# Substitutions in a minibinder against ribosomal protein bS6

The target was small ribosomal subunit protein bS6 from Azobacteroides pseudotrichonymphae genomovar. CFP2.

Target sequence: MNNYEAVFILTPVLSDEQVKETVNKFKDILIAEEAEIINEENWGLRKLSYPIQRKTTGFYFLLEFKSDSTIISKLETQFRRDEKVLRFLTFRQNKVFMEYALKRRNKLKETK

Starting binder: DMVKEAMEALLEDHQETAEVGFEEGIRTGDKGHAIALLYEIRDIKFYKLKRVLEDDPSNYKVYLAVKKEMSRTVADYVRRLRQ

Modelled complex:
Amino acid sequence: MNNYEAVFILTPVLSDEQVKETVNKFKDILIAEEAEIINEENWGLRKLSYPIQRKTTGFYFLLEFKSDSTIISKLETQFRRDEKVLRFLTFRQNKVFMEYALKRRNKLKETK
Amino acid sequence: DMVKEAMEALLEDHQETAEVGFEEGIRTGDKGHAIALLYEIRDIKFYKLKRVLEDDPSNYKVYLAVKKEMSRTVADYVRRLRQ
Repeated sequence: MNNYEAVFILTPVLSDEQVKETVNKFKDILIAEEAEIINEENWGLRKLSYPIQRKTTGFYFLLEFKSDSTIISKLETQFRRDEKVLRFLTFRQNKVFMEYALKRRNKLKETK
Repeated sequence: DMVKEAMEALLEDHQETAEVGFEEGIRTGDKGHAIALLYEIRDIKFYKLKRVLEDDPSNYKVYLAVKKEMSRTVADYVRRLRQ
């Protein structure tokens, strides 16, 4: 079991409901493969680092999850097949940063 | 201490991911996709690095050093893909 981070970028021509639907689809794929979703972040509409298909912006989402390494290829296949996904990246997280991020999130919850 | 270590951990993750992205570009021959991926990896890690800096801004020199190394890694891989 390792910690992973998936960042995916959705086409800017989606409605808010279509964005939500698409994000939920990928979360459901992870849950079906017995991944544990640790964190979800909506980074909003952002300028692409390198334009794709004449698009200059996209909706950026981050999912942090714990899973077996074998599901990564399945997740990436699903990203590749979805026409709404402009780009995706999967990172394996370093244990040191993972512990830092957990402490940071817990600290933020305590200050609410 | 913890902020510095987190920044250095982000650099390790960035270097590993950039290497995988480069190797994929060589393997598939899709250099344009690999270059686009490398720039996105860099900018995603920049964003995360900046958030870590915000927890203790006294680490600004470490932040700049790590950011420069991330930039050098991507520039080198992009150059190699274009050869």

All structures and changes in binding described here were computed, not measured.

## The polar contacts of helix 2

The first variant made two substitutions, L10Y and D55Y, in the starting binder, which served as the baseline. Binder Leu10 had rested against target Phe97, while Asp55 had a hydrogen bond to target Tyr100 and a salt bridge with Arg104. The pair was predicted to destabilize the complex and was dropped. The variant could not be placed reliably on the target. Losing the salt bridge or crowding Phe97 could have been responsible.

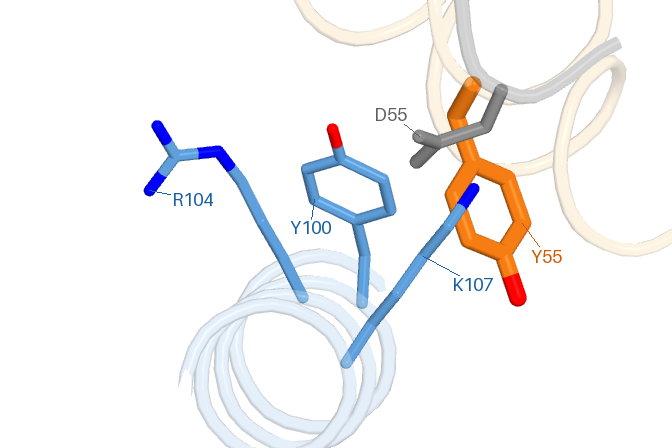
The D55Y site, with the old side chain in gray, the new one in orange, and target Tyr100, Arg104 and Lys107 in blue. Throughout, dashed lines are the polar contacts of just the one model drawn; some don't hold up in repeat predictions, and the text doesn't count them.

E40R and R51Q came next. Binder Glu40 had hydrogen bonds to target Ser49 and Tyr60 and a salt bridge with Arg87; binder Arg51 paired with target Glu41 but lay near the positive Arg104. By the model, this variant was far less likely to bind, and no dependable structure of the complex emerged. An arginine facing Arg87 would probably turn attraction into repulsion, although R51Q may have contributed too.

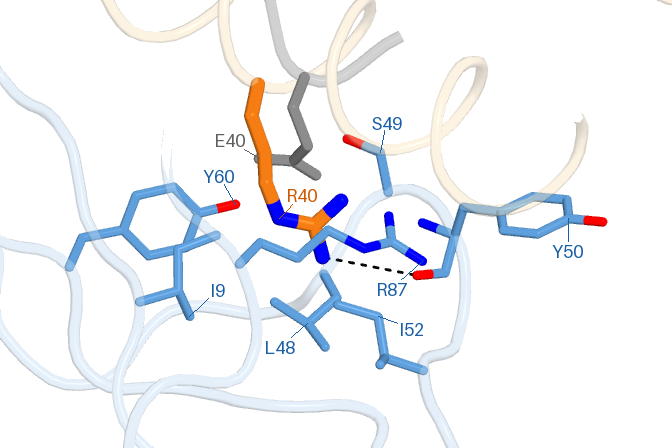
E40R among target residues including Ser49, Tyr50, Tyr60 and Arg87.

## Packing against the target's helix and sheet

M2A and A6M altered helix 1, where binder Met2 had only grazed target Tyr100 and Lys103, and Ala6 sat against Tyr100. The predicted stability of the complex stayed about the same, so the baseline was kept. Met6 reached target Phe97 as well as Tyr100, while binder Glu40 lost its hydrogen bonds to target Ser49. These changes may have offset each other, or neither mattered much.

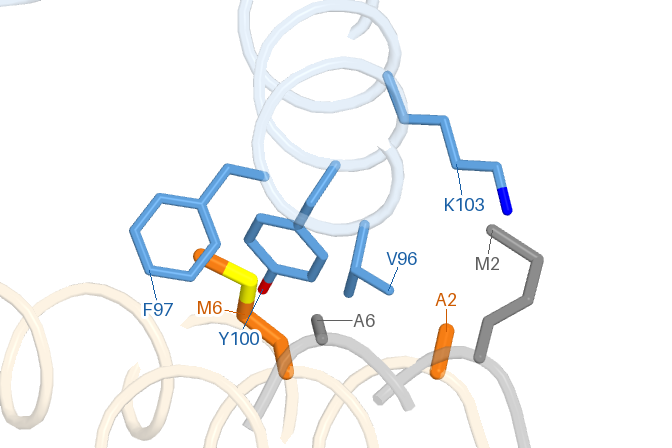
A6M and M2A beside target Val96, Phe97, Tyr100 and Lys103.

I44F replaced a binder isoleucine that lay on the target's sheet, touching Val7, Trp43, Leu89 and Phe91. The model rated the variant less likely to bind. The ring gave up Trp43 and reached target Ile9 and Tyr60, and binder Glu40 lost its salt bridge with target Arg87 and a hydrogen bond to Ser49. The phenylalanine seems to have intruded on the neighboring polar network.

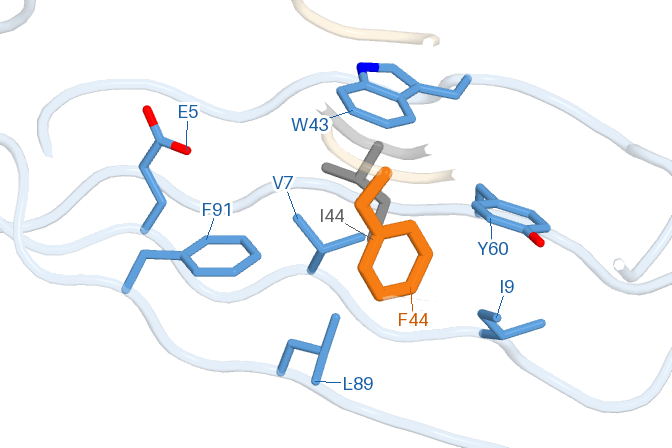
I44F over the target's sheet, including Val7, Ile9, Trp43, Tyr60 and Phe91.

In the variant with A6V and Y39E, the original binder residues each touched a target tyrosine: Ala6 met Tyr100, and Tyr39 met Tyr50. Together the substitutions were predicted to destabilize the complex severely. There was no trustworthy arrangement from which to read new contacts. Glutamate may have been a poor replacement for an aromatic ring, and valine is less suited to a helix than alanine, but their effects were not separated.

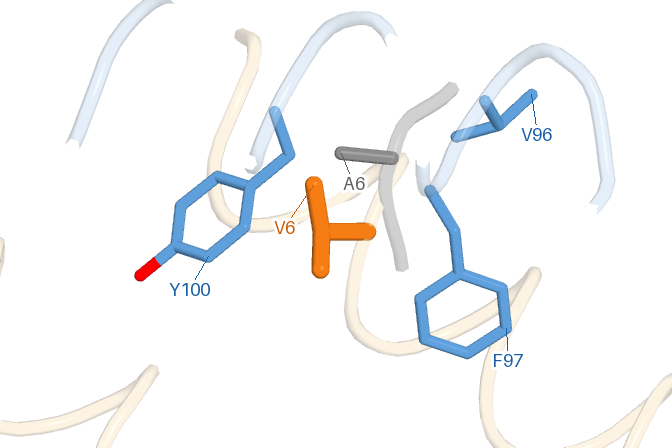
A6V next to target Val96, Phe97 and Tyr100.

V66I changed a binder residue in helix 3 that had no consistent contact with the target. The variant was about as likely to bind as the baseline, by the model. Ile66 also stayed out of the interface, which probably explains the result, although binder Lys48 picked up a contact with target Trp43.

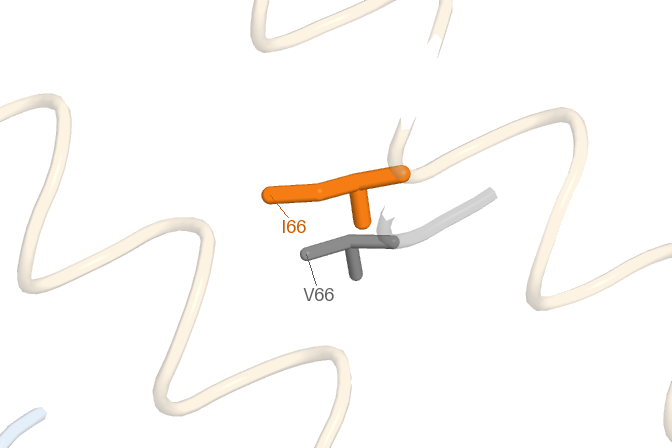
V66I, with no target residue near enough to be drawn.

I44Y put a tyrosine where the binder's isoleucine had met target Val7, Trp43, Leu89 and Phe91. It was predicted neither to stabilize nor to destabilize the complex appreciably, and was not kept. Tyr44 formed a hydrogen bond to target Glu5, reached Leu62 and held on to Trp43, while binder Glu40 kept its polar bonds. The hydroxyl may have steered the ring away from that network, which would explain why tyrosine was tolerated where phenylalanine was not.

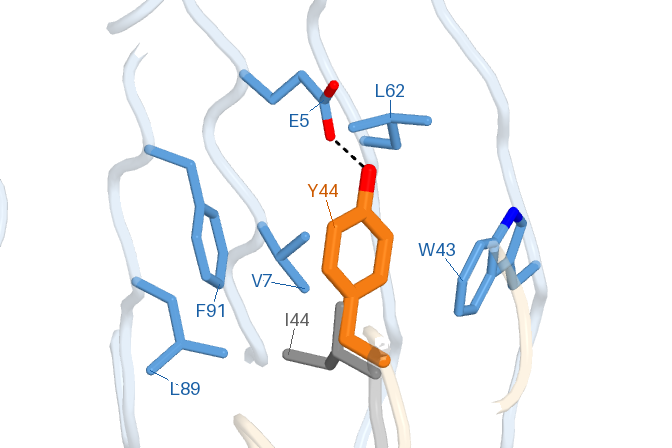
I44Y with target Glu5, Val7, Trp43, Leu62, Leu89 and Phe91.

## Around target Phe91 and Phe97

D13M and K48M were made together. Binder Asp13 had only brushed target Arg92, Gln93 and Asn94, whereas Lys48 had a salt bridge with target Glu5 and lay against Phe97. This variant was far more likely to bind, by the model, and became the baseline. Met13 settled against target Gln93 and Phe97, and Met48 touched Glu5, Trp43 and Phe97 without the salt bridge. A plausible reading is that a flexible nonpolar chain at position 13 filled space that the short, charged aspartate could not, though this variant alone could not divide the credit.

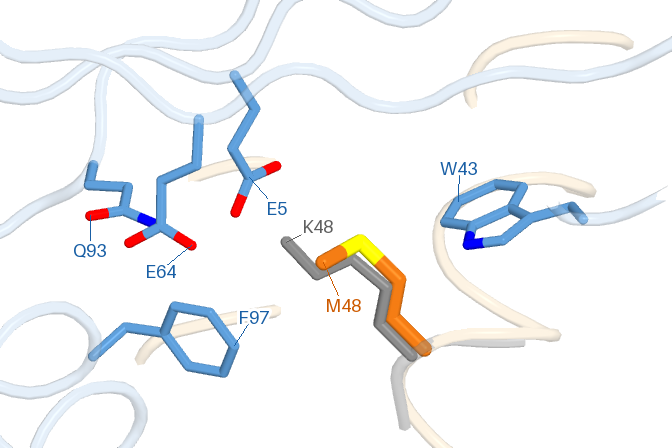
K48M amid target Glu5, Trp43, Glu64, Gln93 and Phe97.

V20K and K45F were then tried on that baseline. Binder Val20 had no regular target partner, and Lys45 lay on target Phe91 while pairing with Glu5. The combination was predicted to stabilize the complex, and both substitutions were carried forward. Phe45 stayed against Phe91, binder Met13 extended its contacts to target Phe91 and Asn94, and Lys20 made no lasting contact. Aromatic packing at Phe91 is the likelier explanation, but a contribution from Lys20 cannot be excluded.

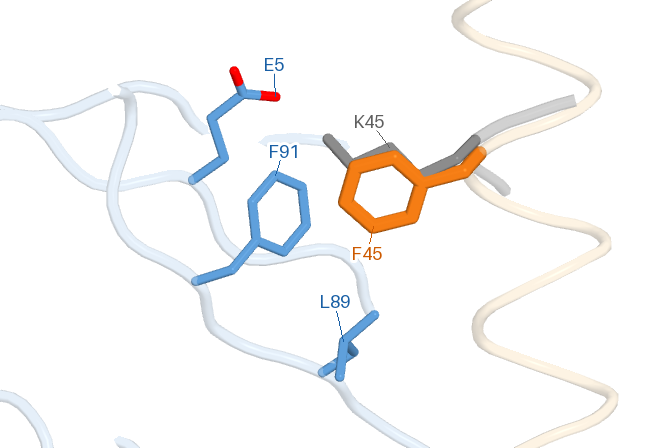
K45F near target Glu5, Leu89 and Phe91.

M13L exchanged the binder methionine that now spanned target Phe91, Gln93, Asn94 and Phe97. The model predicted a large destabilization of the complex. Leu13 no longer reached Phe97, and other helix 1 contacts disappeared: Glu12 with target Asn94, Glu16 with target Arg92, and Val3 with target Tyr100. Since both side chains are nonpolar, shape probably mattered, with the branched leucine changing how the helix sat.

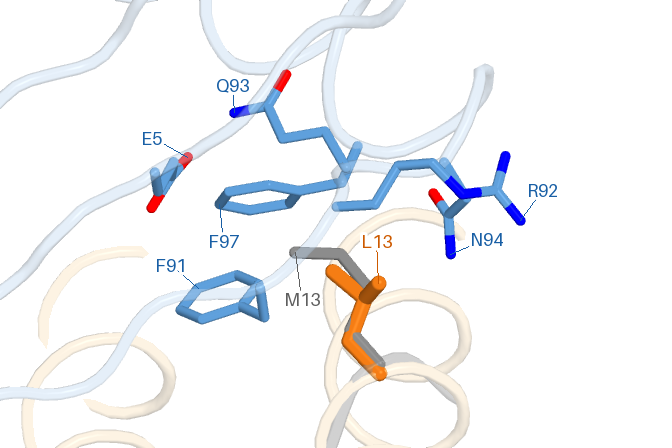
M13L alongside target Phe91, Arg92, Gln93, Asn94 and Phe97.

A6F was combined with R51D. Binder Ala6 had touched target Tyr100, and Arg51 had paired with target Glu41 close to Arg104. The computed likelihood of binding hardly moved, and the baseline stood. Phe6 spread over target Val96, Glu99 and Tyr100, while Asp51 gained a salt bridge with Arg104 and hydrogen bonding to Tyr100. However, the Glu41 pairing was gone and binder Asp55 lost its own hydrogen bond to Tyr100, so the variant may simply have traded interactions.

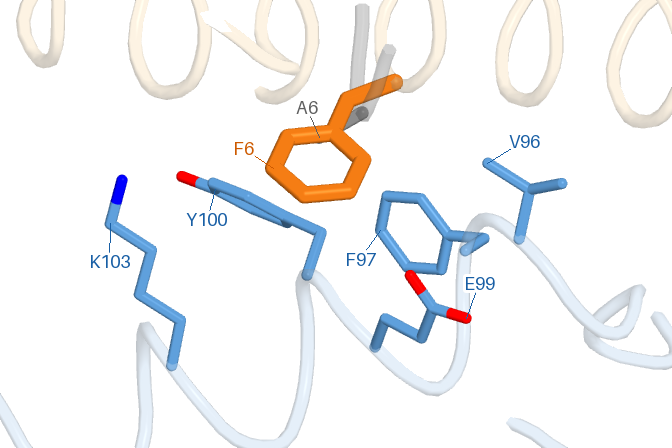
A6F facing target Val96, Phe97, Glu99, Tyr100 and Lys103.

Another variant paired M13L with Y39F, changing the binder methionine between target Phe91 and Phe97 and the binder tyrosine against target Tyr50. It was less likely to bind, by the model. Phe39 kept the Tyr50 contact, and this time Leu13 did reach Phe97. Yet binder Glu16 again lost its salt bridge with target Arg92, and Val3 its contact with target Tyr100. The repeated losses suggest that leucine disturbed the seating of helix 1 whether or not it touched Phe97.

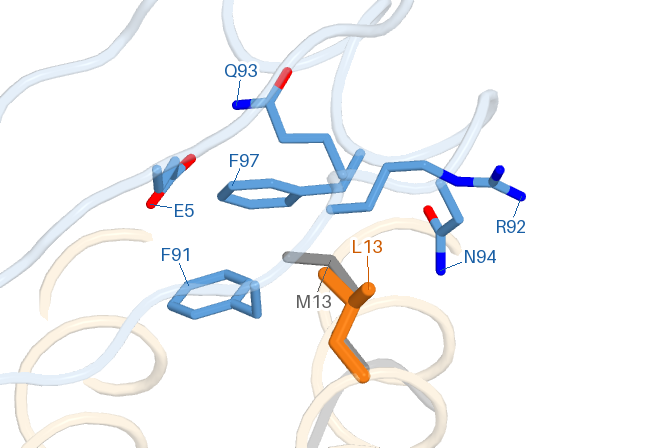
M13L in this paired variant, with target Phe91, Arg92, Gln93, Asn94 and Phe97.

## The target loop at Ser49 and Tyr50

L10F and A36W enlarged two binder residues, Leu10 against target Phe97 and Ala36 against target Tyr50. The prediction was a less stable complex. Both new rings kept those partners, and Trp36 also reached target Arg87. The contacts did not explain the decline, though either ring may have been too bulky.

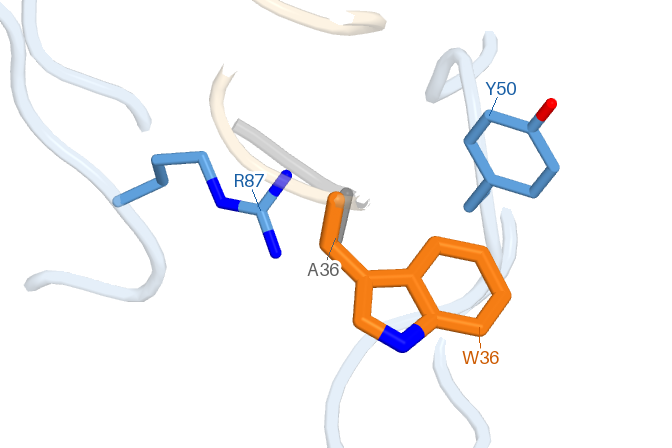
A36W with target Tyr50 and Arg87.

G32E gave a side chain to a binder glycine that had no persistent target contact. By the model, binding was about as likely as before. Glu32 lay against target Tyr50 and formed a hydrogen bond to it, and binder Ile35 also touched that ring. A hydrogen bond at the rim competes with water, which may be why it added so little.

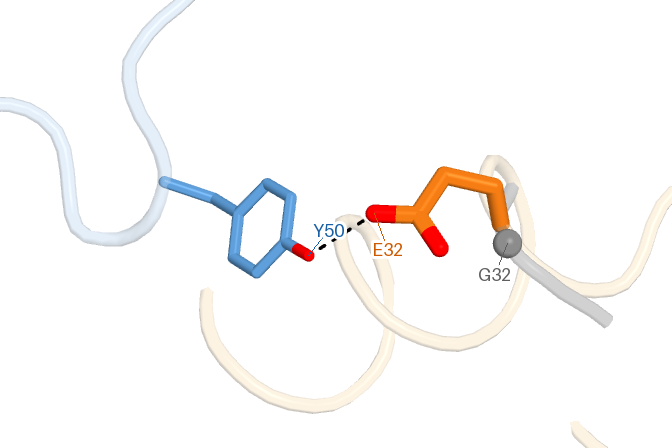
G32E beside target Tyr50.

D43E lengthened the binder aspartate that formed a hydrogen bond to target Ser49. The complex was predicted to be about equally stable. Glu43 still touched Ser49 but without the hydrogen bond, suggesting that this bond was dispensable.

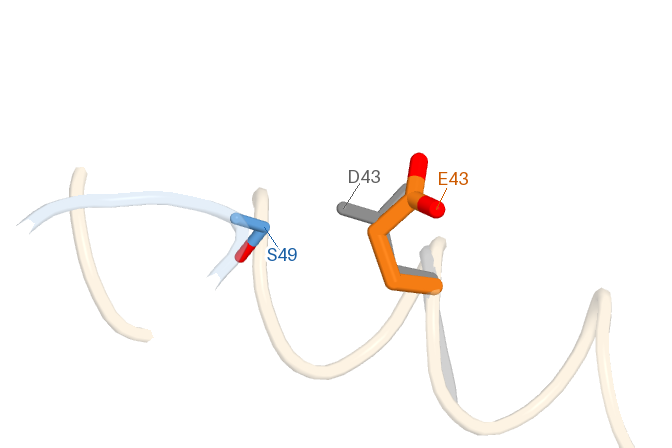
D43E next to target Ser49.

A36I placed a branched side chain where the binder's alanine met target Tyr50. The modelled chance of binding was essentially unchanged, and the baseline again remained. Ile36 touched the same tyrosine and nothing new, so the position apparently had room for moderate bulk without benefiting from it.

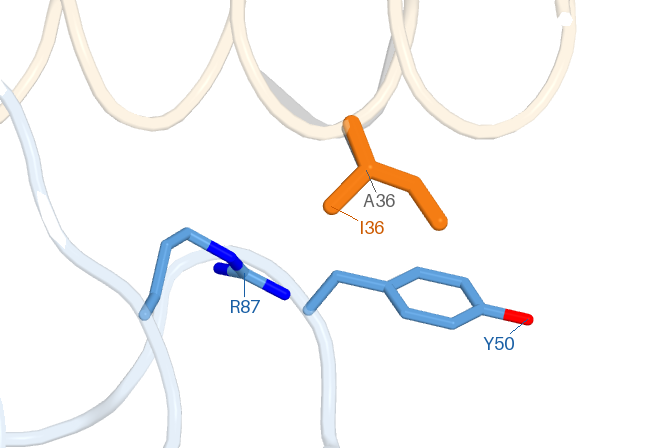
A36I near target Tyr50 and Arg87.

## Target Tyr100 and the patch around Glu5

V3I added a carbon to the binder valine resting on target Tyr100. It had little effect on the predicted stability of the complex and was not adopted. Ile3 kept the same partner, while binder Asp55 lost some packing against target Arg104. This close to the end of helix 1, the extra carbon probably found little to cover.

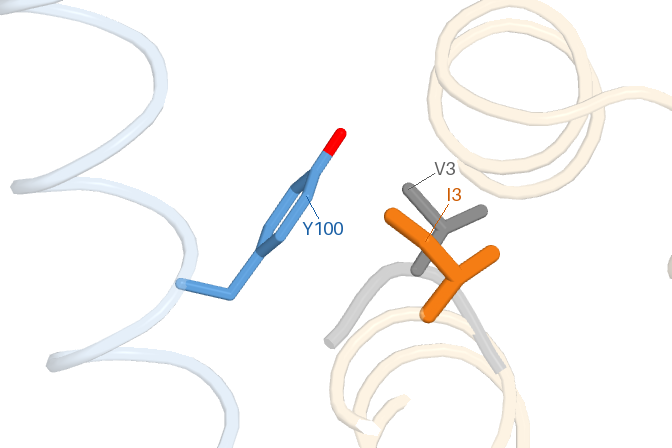
V3I against target Tyr100.

M48K restored the binder's original lysine in place of a methionine that, in this baseline, touched target Trp43 and Phe91. The substitution was predicted to stabilize the complex and was kept. Lys48 retained both contacts, added target Phe97 and re-formed the salt bridge with Glu5. Its hydrocarbon stem could apparently pack much as methionine did while its charged tip paired with the acid, which had lost binder Lys45 as a partner. This also suggests that D13M drove the earlier joint gain, although the surrounding sequence had since changed.

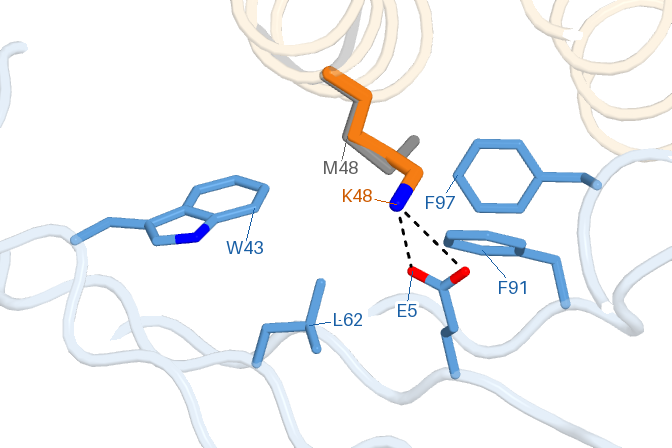
M48K among target Glu5, Trp43, Leu62, Phe91 and Phe97.

## The interface as a whole

The best design carried D13M, V20K and K45F, and was far more likely to bind than the starting binder, by the model.

Best design: DMVKEAMEALLEMHQETAEKGFEEGIRTGDKGHAIALLYEIRDIFFYKLKRVLEDDPSNYKVYLAVKKEMSRTVADYVRRLRQ

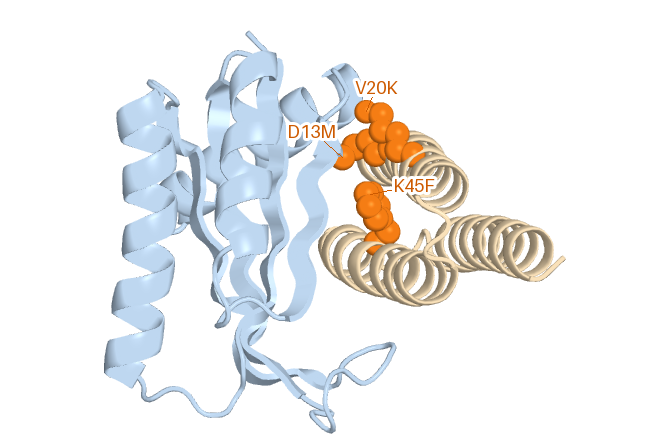
The whole complex, with the target in pale blue, the binder in pale orange, and side chains that differ from the start as orange spheres.

The predictions favored a binder that covered the target's aromatic patch of Trp43, Phe91 and Phe97 with side chains of the right shape. That meant a flexible methionine at binder position 13 and, at 48, a lysine that could both pack and pair with target Glu5. Phenylalanine at 45 was favored too, though it was tested only alongside Lys20. Position 44 accepted isoleucine or tyrosine.

Around that center, the preferred design kept acidic residues opposite the target's arginines: Glu16 at Arg92, Glu40 at Arg87 and Asp55 at Arg104. It also kept binder Leu10 against target Phe97 and an aromatic residue at 39 against target Tyr50. The evidence for these positions was indirect, coming from paired substitutions or accompanying contact losses.

The predictions argued against leucine at 13 and phenylalanine at 44. Less certainly, they disfavored a positive charge at 40, an acid at 39, loss of the acid at 55, and large rings at 10 or 36. Extra bulk or new hydrogen bonds at the rim brought no clear predicted gain.